The target is the nucleotide modification associated domain-containing protein.

Target sequence: MKNKDFNNILQDRLSKIELILVEKAKEYATEDRLHNFKIAGLINNMTISEALWGMATKHLVSIIDMVYGTIPKTEAMVDEKIGDMINYLILLEAVFLEELMKD

Starting minibinder sequence: FSFYDFFFSVQDYLDFLDKAYNYVMNSKDKEKRKEFLIFFEDAKKEVKELIAEGKLTNVTKEEEKKLEEFLDYATNQIEELQ

Folding the sequences together gives this model.
Amino acid sequence: MKNKDFNNILQDRLSKIELILVEKAKEYATEDRLHNFKIAGLINNMTISEALWGMATKHLVSIIDMVYGTIPKTEAMVDEKIGDMINYLILLEAVFLEELMKD
Amino acid sequence: FSFYDFFFSVQDYLDFLDKAYNYVMNSKDKEKRKEFLIFFEDAKKEVKELIAEGKLTNVTKEEEKKLEEFLDYATNQIEELQ
């Protein structure tokens, strides 16, 4: 893959992350970006990171299946599943950083 | 990408909402009641947007109605505890 093609993929992904995690988030009443996962932790008697990870890994199956060829790799499916997992990991990083700041 | 997208199905999401509702209705903590009210109001807004955009795939009209009615019901019940 040429450097120009890779850089285009990267810039497209960065734009989609910002649209979803920043612009779409302005539509919620809560100012806490982790609020839903705090609720999930409370109702399941789990840490926020345990709850978020448990929810996120339910969707890893599609990525694994694309890797091993049990489902087709379409451009739309790759965009959705890879994009979702990147967003899940950014949220999980936010959870870890919040926990570190309580020290 | 929405909080609903974390769930495999509308039934898994409904089960989560029901668990959250039962949790808060058995709680005496007034700050938790406020946090859960915000959660259900955001969920209600999100569901209305998903329905309007046609993004609740593989969900019947009866299931959409059940979901919206539950969110309205849960919100009203939590507000009555305030």
């Amino acid at each position: 893959m040429k450097n120009k093609d890779f850089n285009n993929i990267l810039q497209d992904r960065l734009s989609k992350i910002e649209l979803i995690l920043v612009e779409k988030a302005k539509e919620y009443a809560t100012e806490d970006r982790l609020h839903n996962f705090k609720i999930a932790g409370l109702i399941n008697n789990m840490t926020i990171s345990e709850a978020l990870w448990g929810m996120a890994t339910k969707h890893l199956v599609s990525i694994i299946d694309m890797v091993y060829g049990t489902i087709p790799k379409t451009e739309a499916m790759v965009d959705e599943k890879i994009g979702d997992m990147i967003n899940y990991l950014i949220l999980l990083e936010a959870v870890f950083l919040e926990e570190l700041m309580k020290d | 990408f929405s909080f609903y997208d974390f769930f495999f199905s509308v039934q898994d999401y409904l089960d989560f909402l029901d668990k959250a509702y039962n949790y808060v209705m058995n709680s005496k903590d007034k700050e938790k009641r406020k946090e859960f009210l915000i959660f259900f109001e955001d969920a209600k807004k999100e569901v209305k947007e998903l329905i309007a955009e046609g993004k609740l795939t593989n969900v019947t009209k009866e299931e959409e109605k059940k979901l919206e009615e539950f969110l309205d019901y849960a919100t009203n019940q939590i507000e009555e505890l305030q």

All structures and binding effects described here are computed predictions, not experimental measurements.

## Variant 1: D5E and K19Y

With D5E and K19Y, the binder scores far below its parent, the starting design. Originally, the backbone of loop residue D5 hydrogen-bonds to target H59, while K19 in helix 1 lies against target I43 and hydrogen-bonds to N44. The variant yields no reliable model of the complex, and neither substitution can be blamed individually.

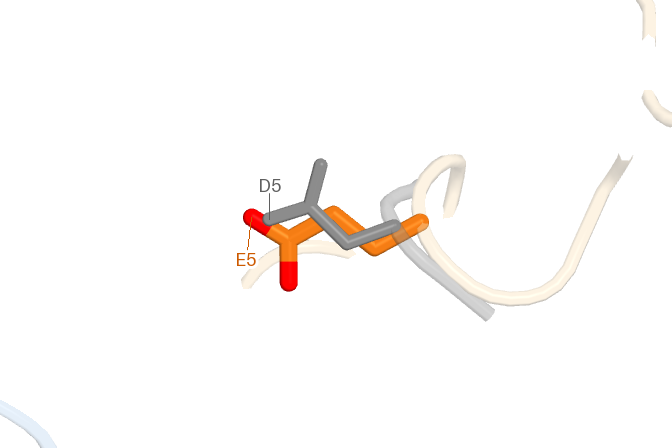
D5E laid onto the parent's pose, with the old side chain gray and the new orange; target residues, blue elsewhere, are too distant to appear. Only one of the repeated predictions is pictured each time, with dashes for its possible hydrogen bonds; the text goes by what most predictions agree on, which may be fewer bonds.

## Variant 2: F3S

The loop substitution F3S underperforms the parent in silico. Phenylalanine contacts target N36, F37 and M55, whereas serine only grazes N36, and binder F7 also loses target M55. Reduced coverage of this largely hydrophobic patch probably explains the decline.

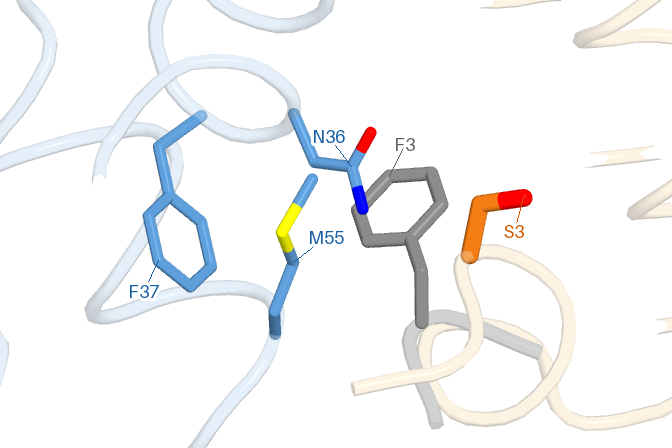
F3S beside target N36, F37 and M55.

## Variant 3: F8W and K45A

Combining F8W with K45A leaves the design about level with the parent, and neither is kept. In the loop, tryptophan rests against target K58 as phenylalanine does. In helix 2, alanine gives up the lysine's packing and backbone hydrogen bond with target E27, suggesting that these contacts are dispensable or offset elsewhere.

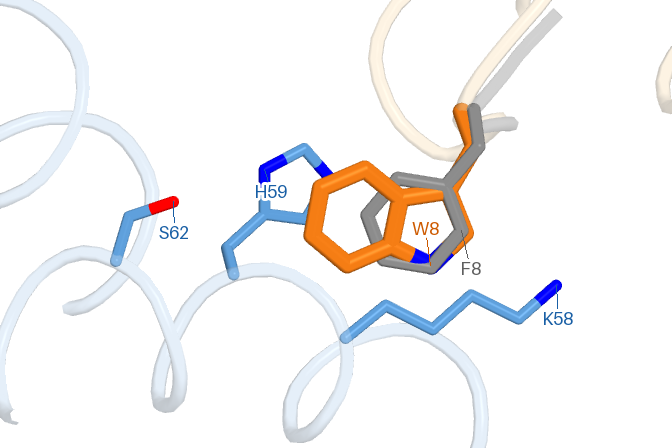
F8W with target K58, H59 and S62.

## Variant 4: Y23R

Y23R, in helix 1, scores below the parent. Tyrosine covers target L42 and I43; arginine retains the I43 contact but meets L42 through a hydrogen bond to its backbone. An aromatic ring may suit these aliphatic residues better, although binder F6 also loses contact with target F37 and Y88.

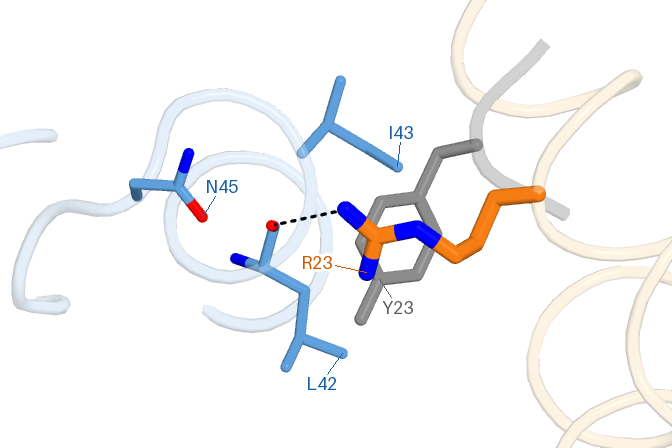
Y23R near target L42, I43 and N45.

## Variant 5: F1N

At the binder's N-terminus, F1N roughly matches the parent in silico and is not adopted. Phenylalanine sits against target I20, D84, N87 and Y88, whereas asparagine hydrogen-bonds to D84 and N87. The polar contacts plausibly compensate for the missing ring.

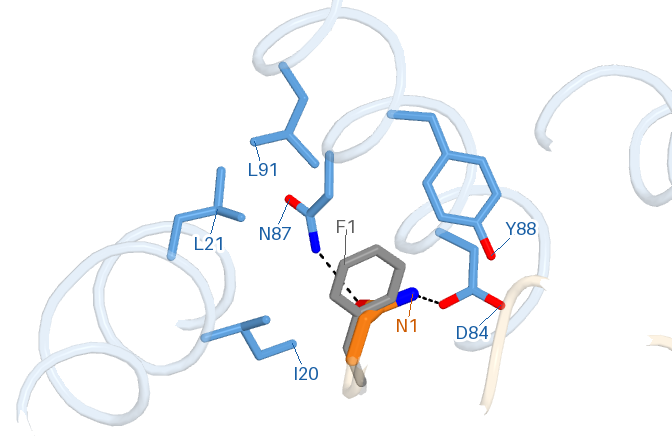
F1N among target I20, D84, N87 and Y88.

## Variant 6: F16Y and E46K

The pair F16Y and E46K greatly underperforms in silico. In the parent, F16 in helix 1 contacts target A40 and I43, and E46 in helix 2 hydrogen-bonds to target Y28. The variant cannot be placed with confidence. A hydroxyl at a nonpolar contact, the charge reversal, or both could be responsible.

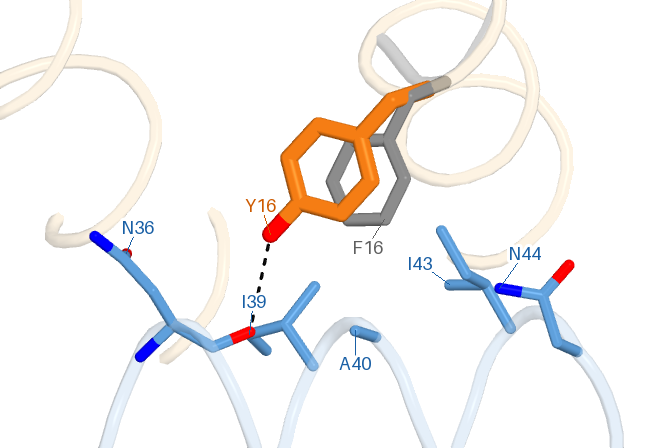
F16Y with target I39, A40, I43 and N44.

## Variant 7: F6A and F8D

Together, the loop substitutions F6A and F8D outperform the parent in silico and are carried forward. F6 contacts target F37, M55, A56, H59 and Y88; alanine keeps only M55. D8 merely brushes target K58, where F8 rested, but offers a complementary charge. The backbones of binder D5 and F7 gain hydrogen bonds to K58, so a loop adjustment may outweigh the lost packing.

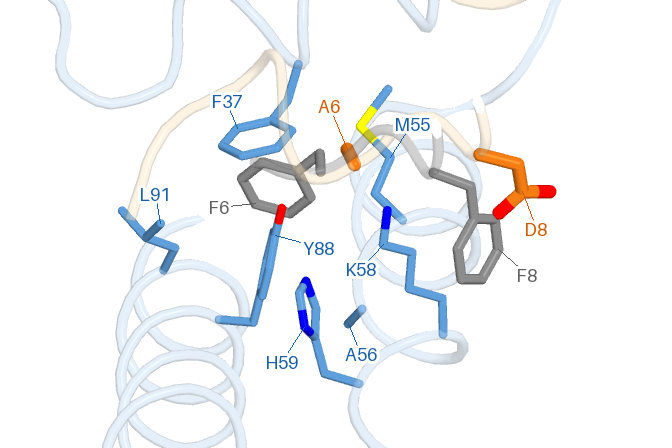
F6A and F8D with target F37, M55, K58, H59 and Y88.

## Variant 8: F3V and D5F

Adding F3V and D5F gives a design that scores above the parent and replaces it. Valine releases target N36 but, unlike serine, preserves hydrophobic contact with F37 and M55. F5 makes little contact, giving up a backbone hydrogen bond to target K58 while removing a negative charge near target D84. Binder F1 gains packing against target L21 and backbone hydrogen bonds to Y28 and N36. Both the reseated terminus and reduced repulsion may contribute.

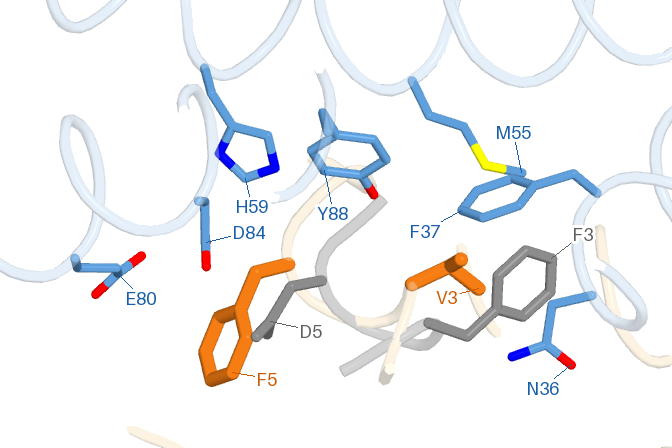
F3V and D5F with target N36, F37, M55, H59 and D84.

## Variant 9: E49Y

E49Y, in helix 2, scores on a par with the parent, which is retained. Tyrosine removes a like charge near target E27 and both contacts and hydrogen-bonds to target K24. Binder E53 loses its salt bridge to K24, however, which may cancel the benefit.

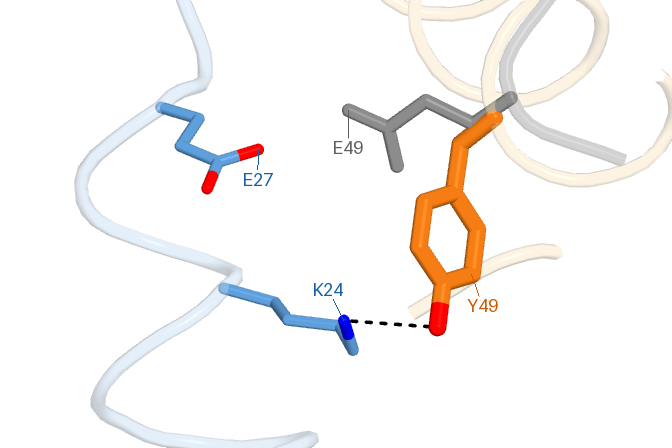
E49Y beside target K24 and E27.

## Variant 10: E46Q

With E46Q, the design scores far below the parent. Glutamine still touches target Y28 but lacks the glutamate's hydrogen bond to it. The binder shifts, and its F1 loses target I20, L21 and Y28. A carboxylate, a stronger hydrogen-bond acceptor than an amide, appears to help hold the pose.

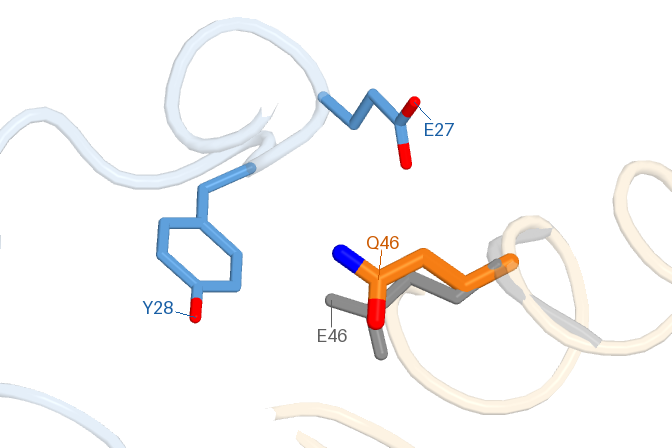
E46Q with target E27 and Y28, the parent laid onto the new pose.

## Variant 11: F39W and E49Y

F39W with E49Y underperforms by a wide margin in silico. In helix 2, W39 keeps the contacts with target N36 and I39, adding H35 and a hydrogen bond to N36, while Y49 leans on target E27. Binder F1, however, loses interactions with target N36, F37 and N87. Because E49Y alone is neutral, the bulkier tryptophan is the likelier cause.

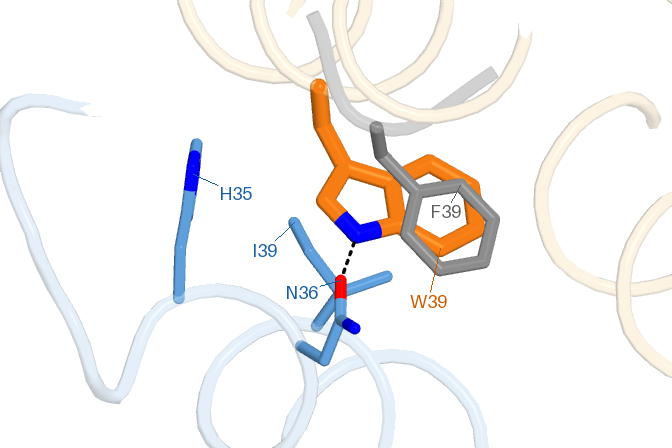
F39W against target H35, N36 and I39.

## Variant 12: F1W and F39N

The variant carrying F1W and F39N scores far below the parent and has no dependable pose. The parent's F1 nestles among target I20, L21, F37, N87, Y88 and L91, and its F39 covers target N36 and I39. Tryptophan may crowd the first site and asparagine underfill the second, but their effects cannot be separated.

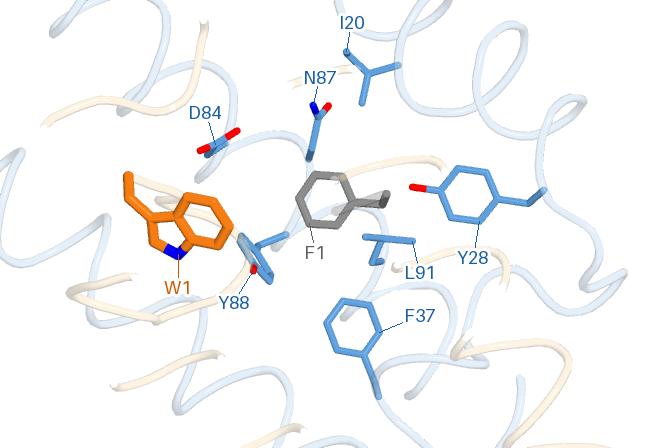
F1W laid onto the parent's pose, near target I20, F37, N87, Y88 and L91.

## Variant 13: S2V and Y23V

In silico, S2V plus Y23V strongly underperforms the parent. Loop residue S2 only skims target Y28 and Y88, whereas Y23 lies across target L42 and I43. Losing that ring is a plausible cost, though no trustworthy complex emerges and S2V may also matter.

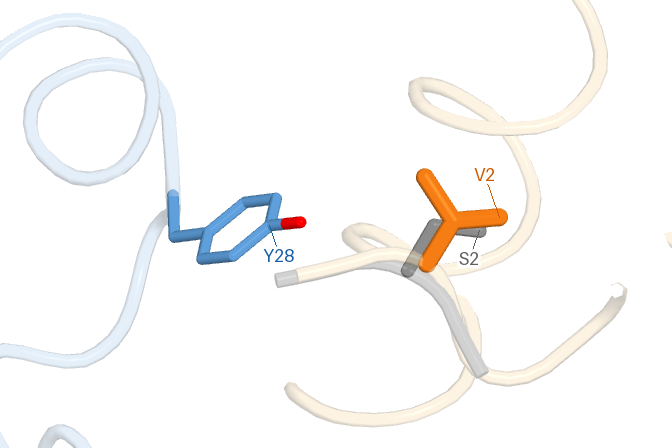
S2V near target Y28.

## Variant 14: V3F and A6F

Restoring two starting residues through V3F and A6F gives a design that scores far below the parent. Both rings add contacts, F3 with target N36 and F6 with target F37 and Y88. Yet binder F1 loses target L21 and its backbone hydrogen bonds to Y28 and N36, suggesting that bulky loop residues compete with seating of the terminus.

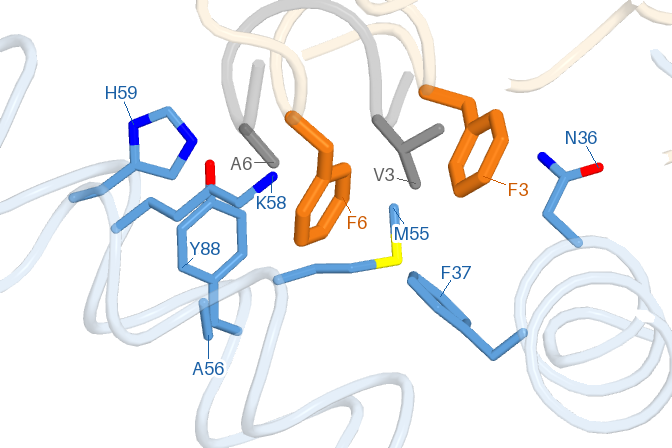
V3F and A6F with target N36, F37, M55 and Y88.

## Variant 15: F1R and K19Y

F1R combined with K19Y falls far below the parent in silico, without a credible pose. Arginine introduces charge where F1 occupies a mostly hydrophobic site, and tyrosine replaces the lysine that hydrogen-bonds to target N44. Both variants containing K19Y fare poorly, but neither isolates it.

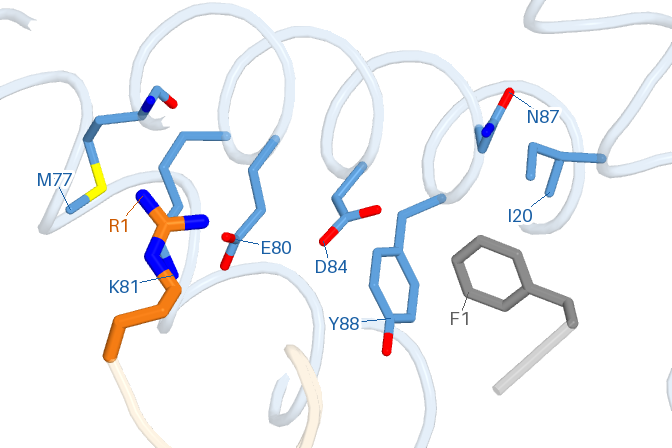
F1R laid onto the parent's pose, near target I20, E80, D84, N87 and Y88.

## Variant 16: E46D

E46D outperforms the parent in silico, and this variant becomes the new parent. Aspartate preserves the packing and hydrogen bond with target Y28, while binder K45 gains a salt bridge to target E27 and contact with Y28. The shorter side chain may let helix 2 settle more favorably while keeping the carboxylate that glutamine and lysine lack.

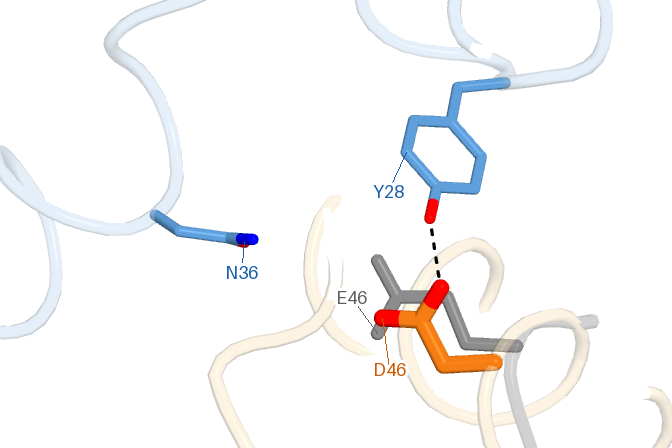
E46D with target Y28 and N36.

## Variant 17: I38N

The helix 2 substitution I38N scores far below the parent. Isoleucine fits against target A29, T30 and H35, whereas asparagine makes no persistent contact. The pose changes and binder F1 loses target I20, L21 and Y28, so this nonpolar side chain probably helps position the whole binder.

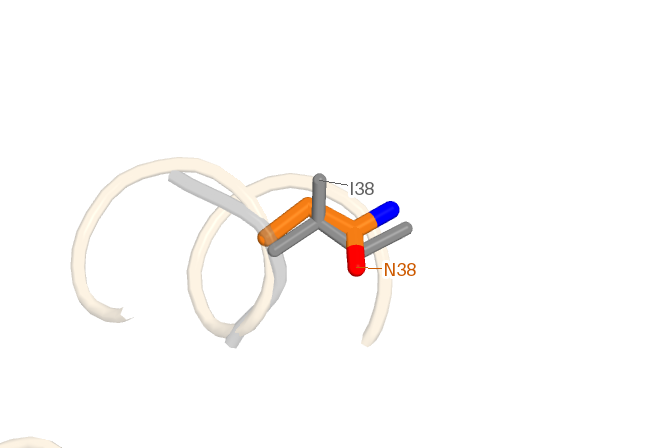
I38N with the parent laid onto the new pose and no target residue near enough to draw.

## Variant 18: F36V

F36V, also in helix 2, greatly underperforms the parent in silico. Phenylalanine spans target I39, L42 and I43, but valine scarcely reaches L42. The binder again moves and its F1 loses the same contacts, suggesting that position 36 needs reach as well as hydrophobicity.

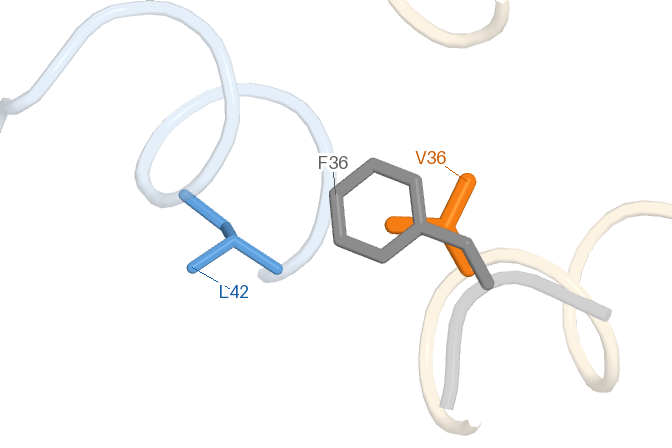
F36V beside target L42, the parent laid onto the new pose.

## Final design and target preferences

The best design is variant 16, which carries F3V, D5F, F6A, F8D and E46D. It scores far above the starting design, and its interface is predicted with confidence.

Final sequence: FSVYFAFDSVQDYLDFLDKAYNYVMNSKDKEKRKEFLIFFEDAKKDVKELIAEGKLTNVTKEEEKKLEEFLDYATNQIEELQ

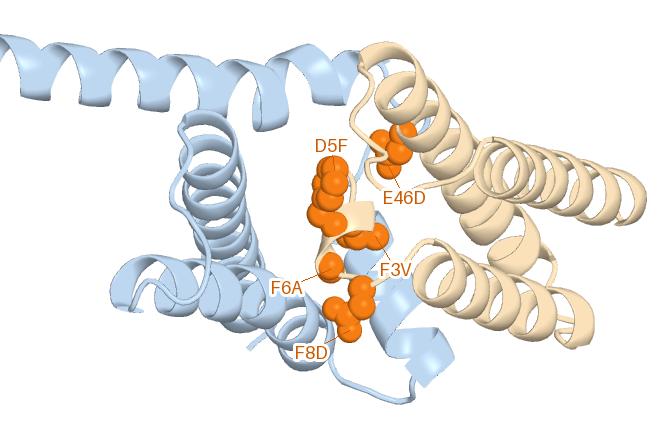
The final complex, with the target pale blue, the binder pale orange and side chains that differ from the start as orange spheres.

The predictions favor broad hydrophobic coverage of target I39, A40, L42 and I43, supplied by binder F16, Y23, F36 and F39. Single substitutions support the aromatic rings at 23 and 36 most directly. Helix 2 also benefits from nonpolar I38 against target A29, T30 and H35, and from a carboxylate at binder position 46, preferably aspartate, hydrogen-bonded to target Y28.

In the binder's loop, the favored arrangement seats F1 among target I20, L21, F37, Y88 and L91. It combines small nonpolar residues at positions 3 and 6, an uncharged residue at 5, and D8 in a salt bridge with target K58, although these preferences come mostly from paired substitutions.

The predictions argue against shrinking binder F36, placing polar residues at 3 or 38, putting arginine at 23, neutralizing position 46 and, probably, enlarging F39. They also disfavor restoring phenylalanines at both 3 and 6, where extra local contacts come with a less well seated F1.